# Designing a minibinder around a strand tryptophan

A tryptophan sits on a β-strand of our target, with a broad indole ring for a binder to pack against. The target is an IrrE N-terminal-like domain-containing protein from Bacillales, and we begin with a 66-residue helical minibinder.

Target sequence: MKDFIVAEVQRLIKKFKTRDPFLIAEKLGVHVVPWDFTDEVQGMYKYERKNKFIFINNNLGKVRNFVMGHELGHSVLHPKHNASFLKKNTFFPESKYERQASQFAVELLLPDECLSEYEDTHLSIYEIAEIYGVPREVAYLKKFKH

Starting binder: MTKEQIRKLEKIFGKKIVKRMLKIYKKMKARGLINEPMLALGYASLEPENPTEEEIEIVKQVLAEE

Modelled complex:
């Protein structure tokens, strides 16, 4: 296994026996704060006085777990780097840090076994990703051959 | 921003940072730079992401008023 993001995600899943980003945040002591942002902002990660905070938009609908996984990615991969996840950037990360956080979320939510689990369907990988709460536009971040 | 939201942010970040955040937000919103108050938080903590010259100037004005 060569990708450090994939390795870190798998370590957390094995340690906590869950892919649920909210439960993982709880077990890591990350403070999750539901917040009434405008539609401009999906979430925000902030490091303050040795505490980790994830602010998550109350109105996210089906992308809620992906956005939470993205912010959790910041808390794990970039713990002292403050970050805002803008709605306009959901499908097109603007920086290395944002791409890494989105890859973390994709790897967390979308298991390698998803292809075999749905092999008897006519579903594309993009349709399968959406079943797991991963927007189809970022499904390309998943690394199946690790 | 509601009074409850302000109180919660003050508990996390302190009254000084939150007051600065609100002043920065007011100025930046008036110029059409942001429409979400929480986006001013990084500026208020002096840790902005990729600030423009205009945004830096606004932060300097707010600091000078303190």
């Amino acid at each position: 296994m060569k990708d450090f993001i994939v390795a870190e995600v798998q370590r957390l899943i094995k340690k906590f026996k869950t892919r649920d980003p909210f439960l993982i945040a709880e077990k890591l002591g990350v403070h999750v704060v539901p917040w009434d942002f405008t539609d401009e902002v999906q979430g925000m990660y902030k490091y303050e006085r040795k505490n980790k905070f994830i602010f998550i938009n109350n109105n996210l609908g089906k992308v809620r777990n992906f956005v939470m996984g993205h912010e959790l990615g910041h808390s794990v991969l970039h713990p002292k780097h403050n970050a805002s996840f803008l709605k306009k950037n959901t499908f097109f990360p603007e920086s290395k840090y944002e791409r890494q956080a989105s890859q973390f979320a994709v790897e967390l939510l979308l298991p390698d076994e998803c292809l075999s689990e749905y092999e008897d369907t006519h579903l594309s990988i993009y349709e399968i990703a959406e079943i797991y709460g991963v927007p189809r536009e970022v499904a390309y971040l998943k690394k199946f051959k690790h | 921003m509601t009074k409850e939201q302000i109180r919660k942010l003050e508990k996390i970040f302190g009254k000084k940072i939150v007051k600065r955040m609100l002043k920065i937000y007011k100025k930046m919103k008036a110029r059409g730079l942001i429409n979400e108050p929480m986006l001013a938080l990084g500026y208020a903590s002096l840790e902005p992401e990729n600030p423009t010259e205009e945004e830096i100037e606004i932060v300097k004005q707010v600091l000078a008023e303190e």

Every structure and outcome here comes from computational prediction, with no assay behind it. Each round mutates the baseline, our best design so far. Mutations are always in the binder, and the residues they touch belong to the target.

## The binder's loops and helices against the sheet

We start with E36Q/E47M. The binder's E36 packs against the target's F37 and V41 and hydrogen-bonds to T38, while E47 forms a salt bridge with K46 and a hydrogen bond with N82. Predicted binding after these mutations is much weaker. No reliable complex emerges, perhaps because both loops lose a carboxylate at once.

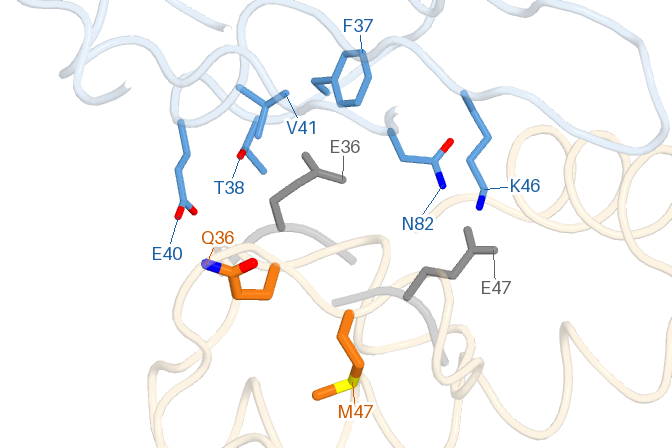
E36Q/E47M laid onto the earlier pose near target T38 and K46, with old side chains gray, new ones orange and target residues blue. In every panel, a dashed line is a polar contact in that particular model; a bond that most other predictions lack is treated as absent in the text.

Round two is F13Y/N35D/L39K/E49S. F13 lies against the target's K46, E48 and F55, N35 makes a backbone hydrogen bond with E40, L39 covers E40, V41 and L86, and E49 touches A83. Against the baseline, the prediction is far worse. The binder's placement becomes uncertain; a charge in leucine's largely nonpolar spot is one possible cause.

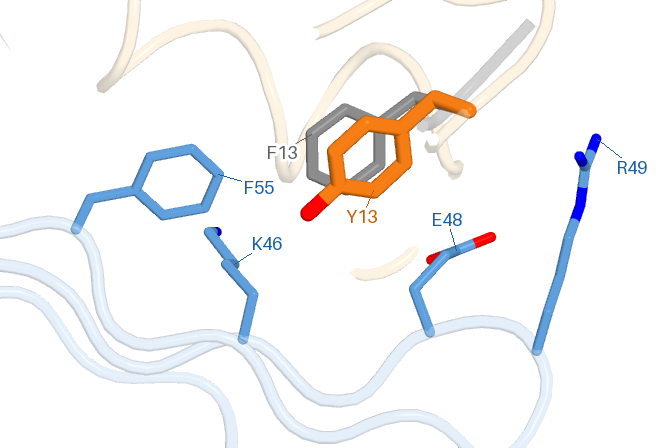
F13Y beside target K46, E48 and F55.

Next comes Q5I/L39F, replacing the glutamine on the target's tryptophan, W35, and that same leucine. Predicted affinity is much lower, and we get no trustworthy structure. Both replacements are hydrophobic, so shape may matter as well as greasiness.

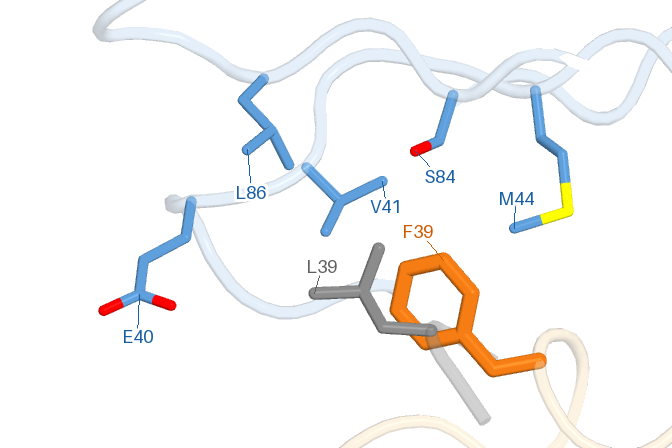
L39F near target V41, M44 and L86.

Now take Q5Y/L41F/E47D/E49T. Q5 rests on W35, L41 on K46, E47 reaches K46 and N82, and E49 touches A83. This variant is expected to be a far weaker binder. With no dependable pose, we can only suspect crowding by the rings or the shorter reach of aspartate.

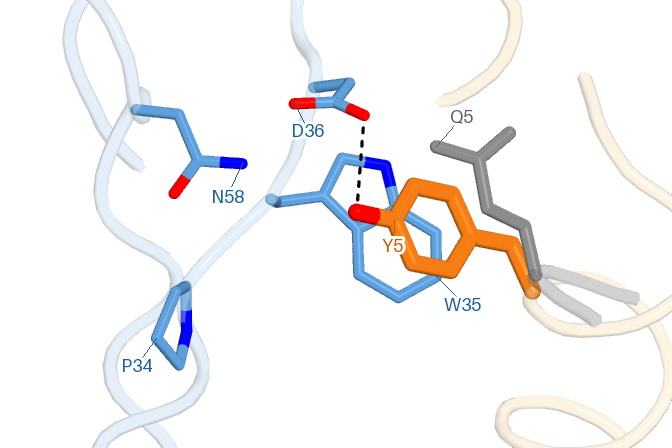
Q5Y near target W35 and D36.

## The T38 loop and the K46–E48 strand

Round five, E36F/S45T, changes the binder's hydrogen-bond partners for the target's T38 and K46. In predicted binding, it is a large step backward. The docking is unresolved, but phenylalanine has no side-chain group to replace glutamate's hydrogen bonding, which may contribute.

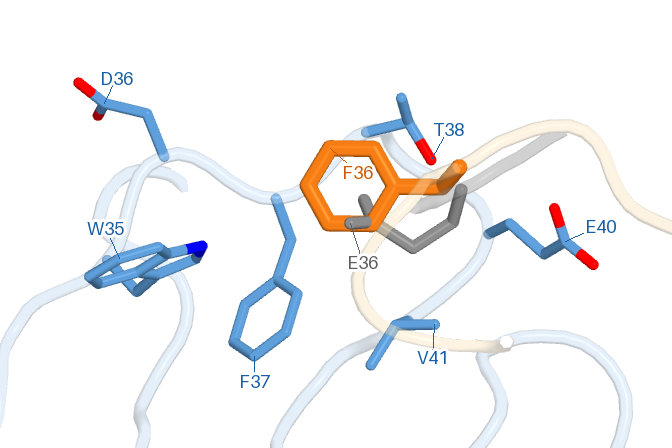
E36F laid onto the earlier pose near target F37, T38 and V41.

We evaluate E36D/S45K at those same positions, facing T38 and K46. This binder is predicted to bind more strongly and becomes the baseline. D36 keeps the hydrogen bonds to T38, packs against it, and adds a backbone hydrogen bond with E40. K45 switches partners, forming a salt bridge with the target's E48. The shorter acid may seat the loop more closely while lysine supplies a complementary charge, but we cannot divide the credit.

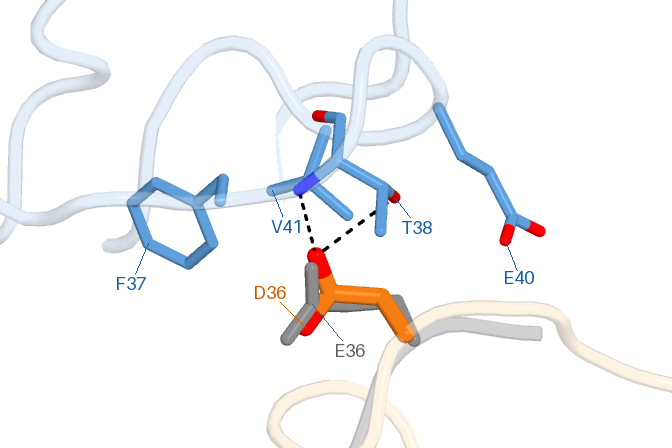
E36D beside target F37, T38, E40 and V41.

Round seven is Q5R/L9F/L41I/K45Y. Q5 and L9 pack on W35, L9 also on F55, and L41 on K46, while K45 pairs with E48. Modelled binding is much weaker. No convincing arrangement appears; altered packing and the missing positive charge at 45 are both candidates.

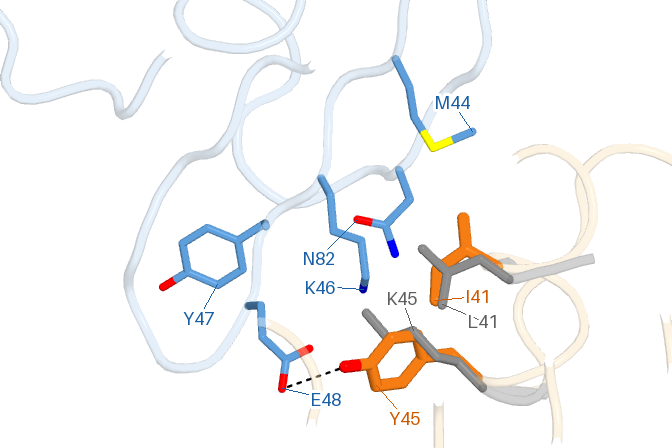
K45Y and L41I near target K46 and E48.

Then we have M1Q/L9I/I12P/D36S. M1 and L9 touch W35, L9 and I12 touch F55, I12 also meets E48 and F53, and D36 holds the T38 loop. The computed result is far worse than the baseline, with no credible complex. Proline may disrupt the first helix, and serine removes the carboxylate at 36.

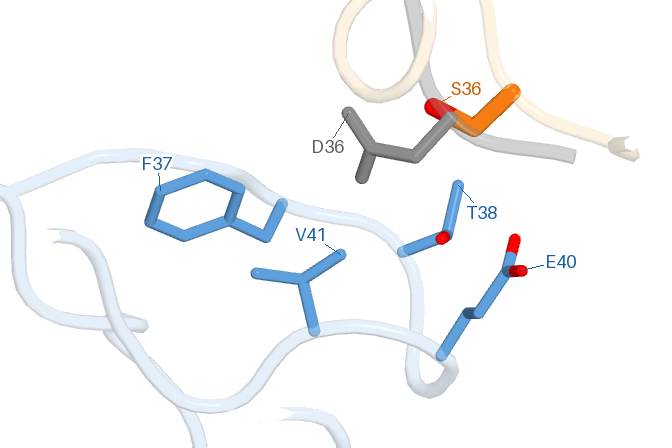
D36S laid onto the earlier pose near target T38 and E40.

## The rim and the V41–L86 patch

Round nine, L46G/P48E/Q61E/L63K, changes two loop residues and two in the fourth helix, none in steady contact with the target. Predicted affinity is higher, so we carry all four forward. The new residues make no lasting contact either, and the binder's E49 actually loses its interactions with A83 and S84. The contacts don't explain this gain; a change in the binder's own conformation is one possibility.

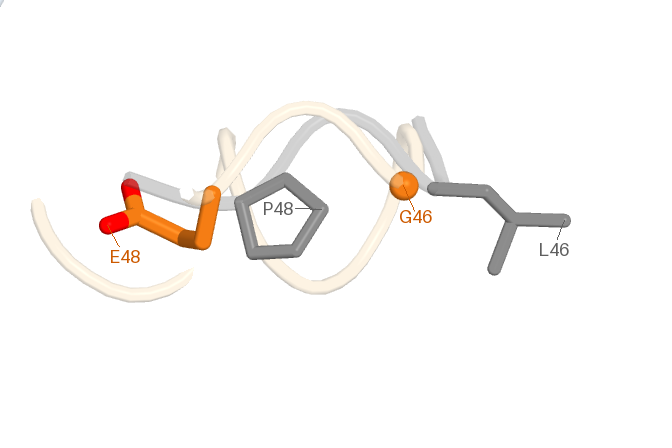
The binder's P48E and L46G, with no target residue close enough to draw.

In M21A/L39E, the methionine lies off the interface and the leucine covers the target's E40, V41 and L86. The variant is predicted to be a far weaker binder. E39 touches only V41, and the binder also loses its contacts from N35 to E40 and from L41 to K46. An acid probably suits this greasy patch beside E40 poorly, although M21A could also disturb the fold.

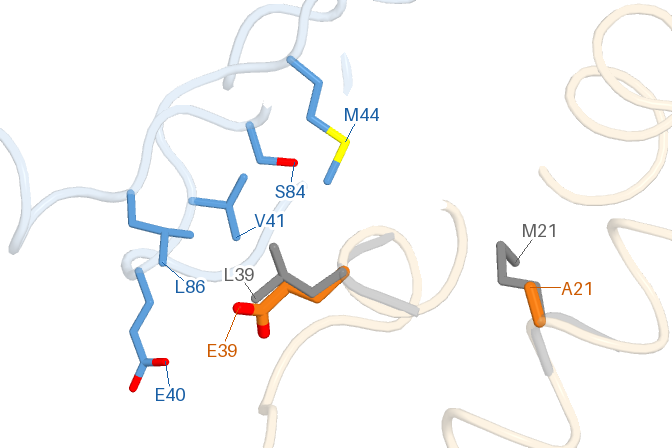
L39E and M21A, with target E40, V41 and L86.

## Around W35, E40 and E48

Next is M1F/N35H. The binder's M1 now only grazes W35, and N35 makes its backbone hydrogen bond with E40. For modelled binding, this is a major setback. Yet F1 packs on W35 and H35 keeps the bond, so the contacts leave the loss unexplained.

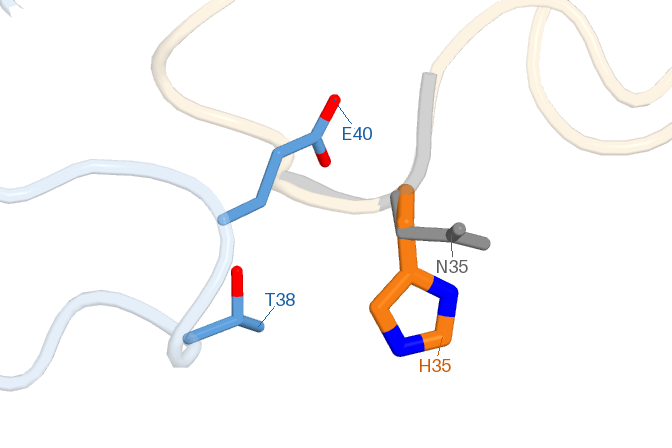
N35H near target T38 and E40.

We turn to K45R/E47Y, where the lysine pairs with the target's E48 and the glutamate hydrogen-bonds to N82. This binder is expected to bind far more weakly. R45 keeps the salt bridge, whereas Y47 rests on N82 without the hydrogen bond. That points tentatively to position 47, though arginine may also fit differently.

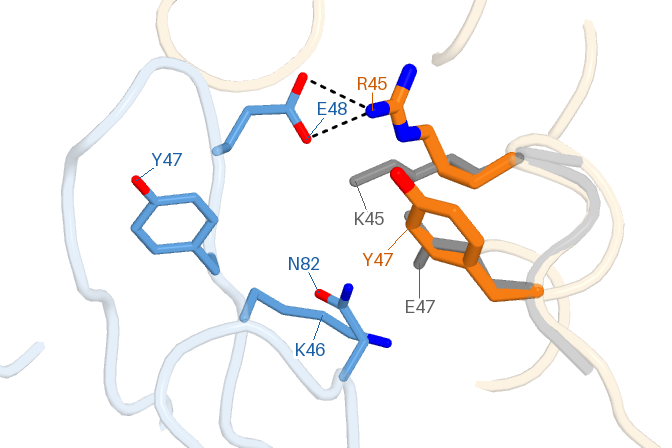
K45R/E47Y near target K46, E48 and N82.

Round thirteen is L33R/N35Q/K45Y/E49T. L33 has no stable target contact, N35 bonds to E40, K45 pairs with E48, and E49 just brushes H81. Predicted binding is weaker. Q35 keeps the backbone bond, R33 and T49 make no regular contact, and Y45 hydrogen-bonds to E48. Giving up the charge pair is a plausible cost.

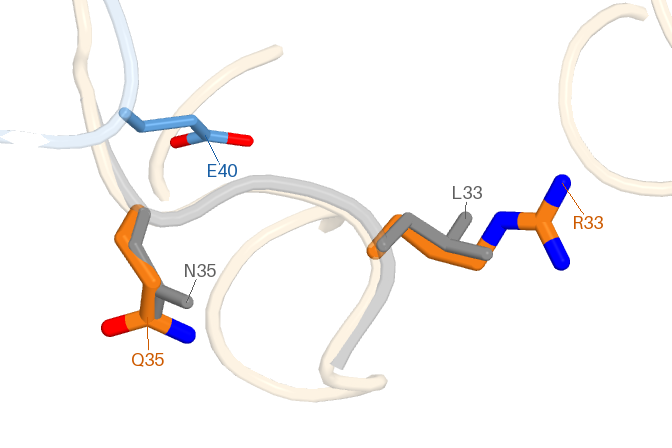
N35Q and L33R, with target E40.

With M1F/L9Q, we change the methionine skimming W35 and the leucine spanning W35 and F55. The prediction comes out far worse than the baseline. Both new residues touch W35, but Q9 no longer packs on F55. A polar amide probably serves these aromatic rings poorly; still, M1F appears in both this loss and round eleven's, so it may share the blame.

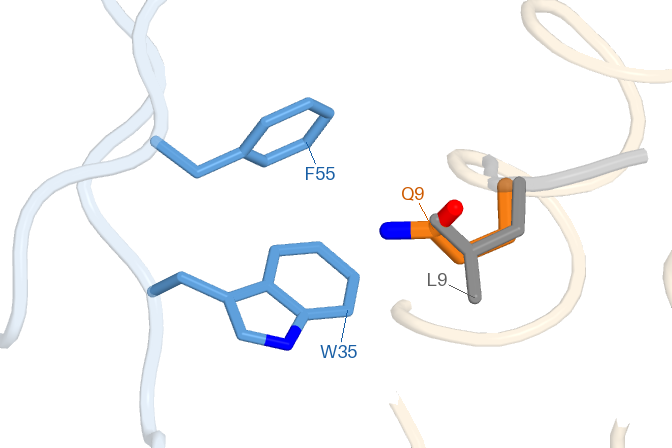
L9Q beside target W35 and F55.

Now consider N35S/K45H, again at the binder's contacts with the target's E40 and E48. Computed affinity is lower. S35 hydrogen-bonds to E40 in place of the backbone bond, and H45 hydrogen-bonds to E48. As with tyrosine, a mostly neutral side chain may be a poorer partner for that acid, though the serine could matter too.

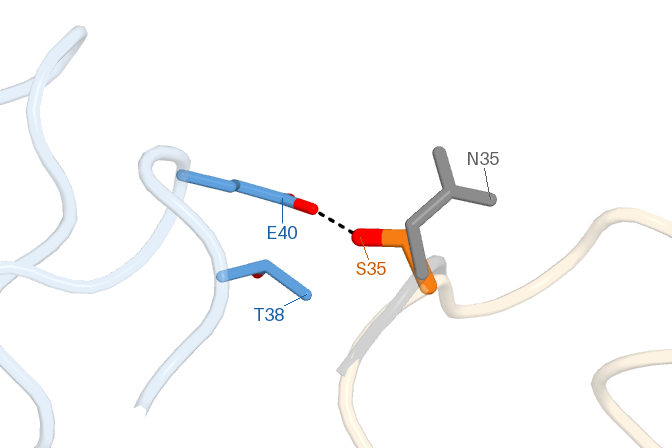
N35S near target T38 and E40.

Round sixteen is Q5N/K8E/G42I/E49L. Q5 packs on W35, while the others make only glancing contacts: K8 with V33 and W35, G42 with K46, and E49 with H81. This variant is modelled as a much weaker binder. N5 stays on W35, E8 grazes it, and L49 has no persistent partner. I42 gains packing on S84, but L41 loses K46, suggesting that bulk at 42 shifts the third helix.

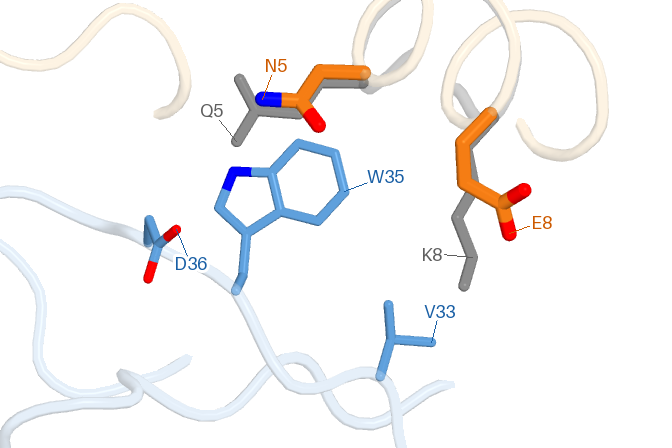
Q5N and K8E near target V33, W35 and D36.

## The whole interface

Our best design is the one from round nine, carrying E36D/S45K/L46G/P48E/Q61E/L63K. It is predicted to bind far better than the start, with a confidently modelled interface.

Final binder: MTKEQIRKLEKIFGKKIVKRMLKIYKKMKARGLINDPMLALGYAKGEEENPTEEEIEIVKEVKAEE

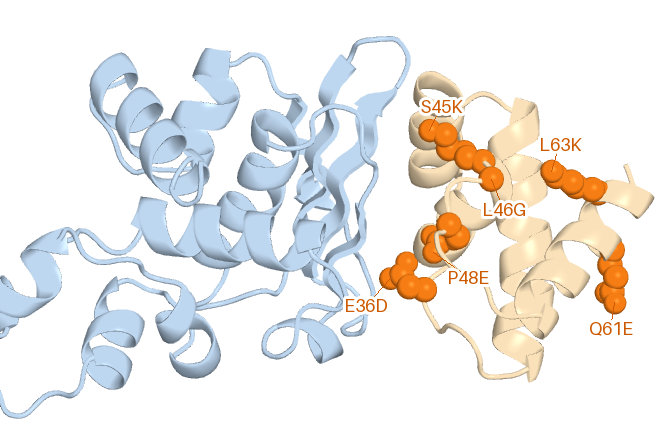
The final complex, with the target pale blue, the binder pale orange and side chains that differ from the start as orange spheres.

So what does this target want? Since mutations always come in groups, our assignments are inferences. The predictions favor a nonpolar center: the binder's L9, I12, F13 and M38 cover the sheet around the target's W35, F53 and F55, with Q5 also on W35. Beside them, L39 meets V41 and L86, and L41 lies along K46.

Around that center, they favor specific polar partners: a short acid at binder position 36 for the T38 loop, asparagine at 35 beside E40, lysine at 45 for the target's E48, and glutamate at 47 for N82. They also favor keeping the four changes outside the interface together.

The predictions argue against charge or an aromatic ring at 39, a polar residue at 9, proline in the first helix, bulk at 1 or 42, and giving up the charges at 36, 45 or 47.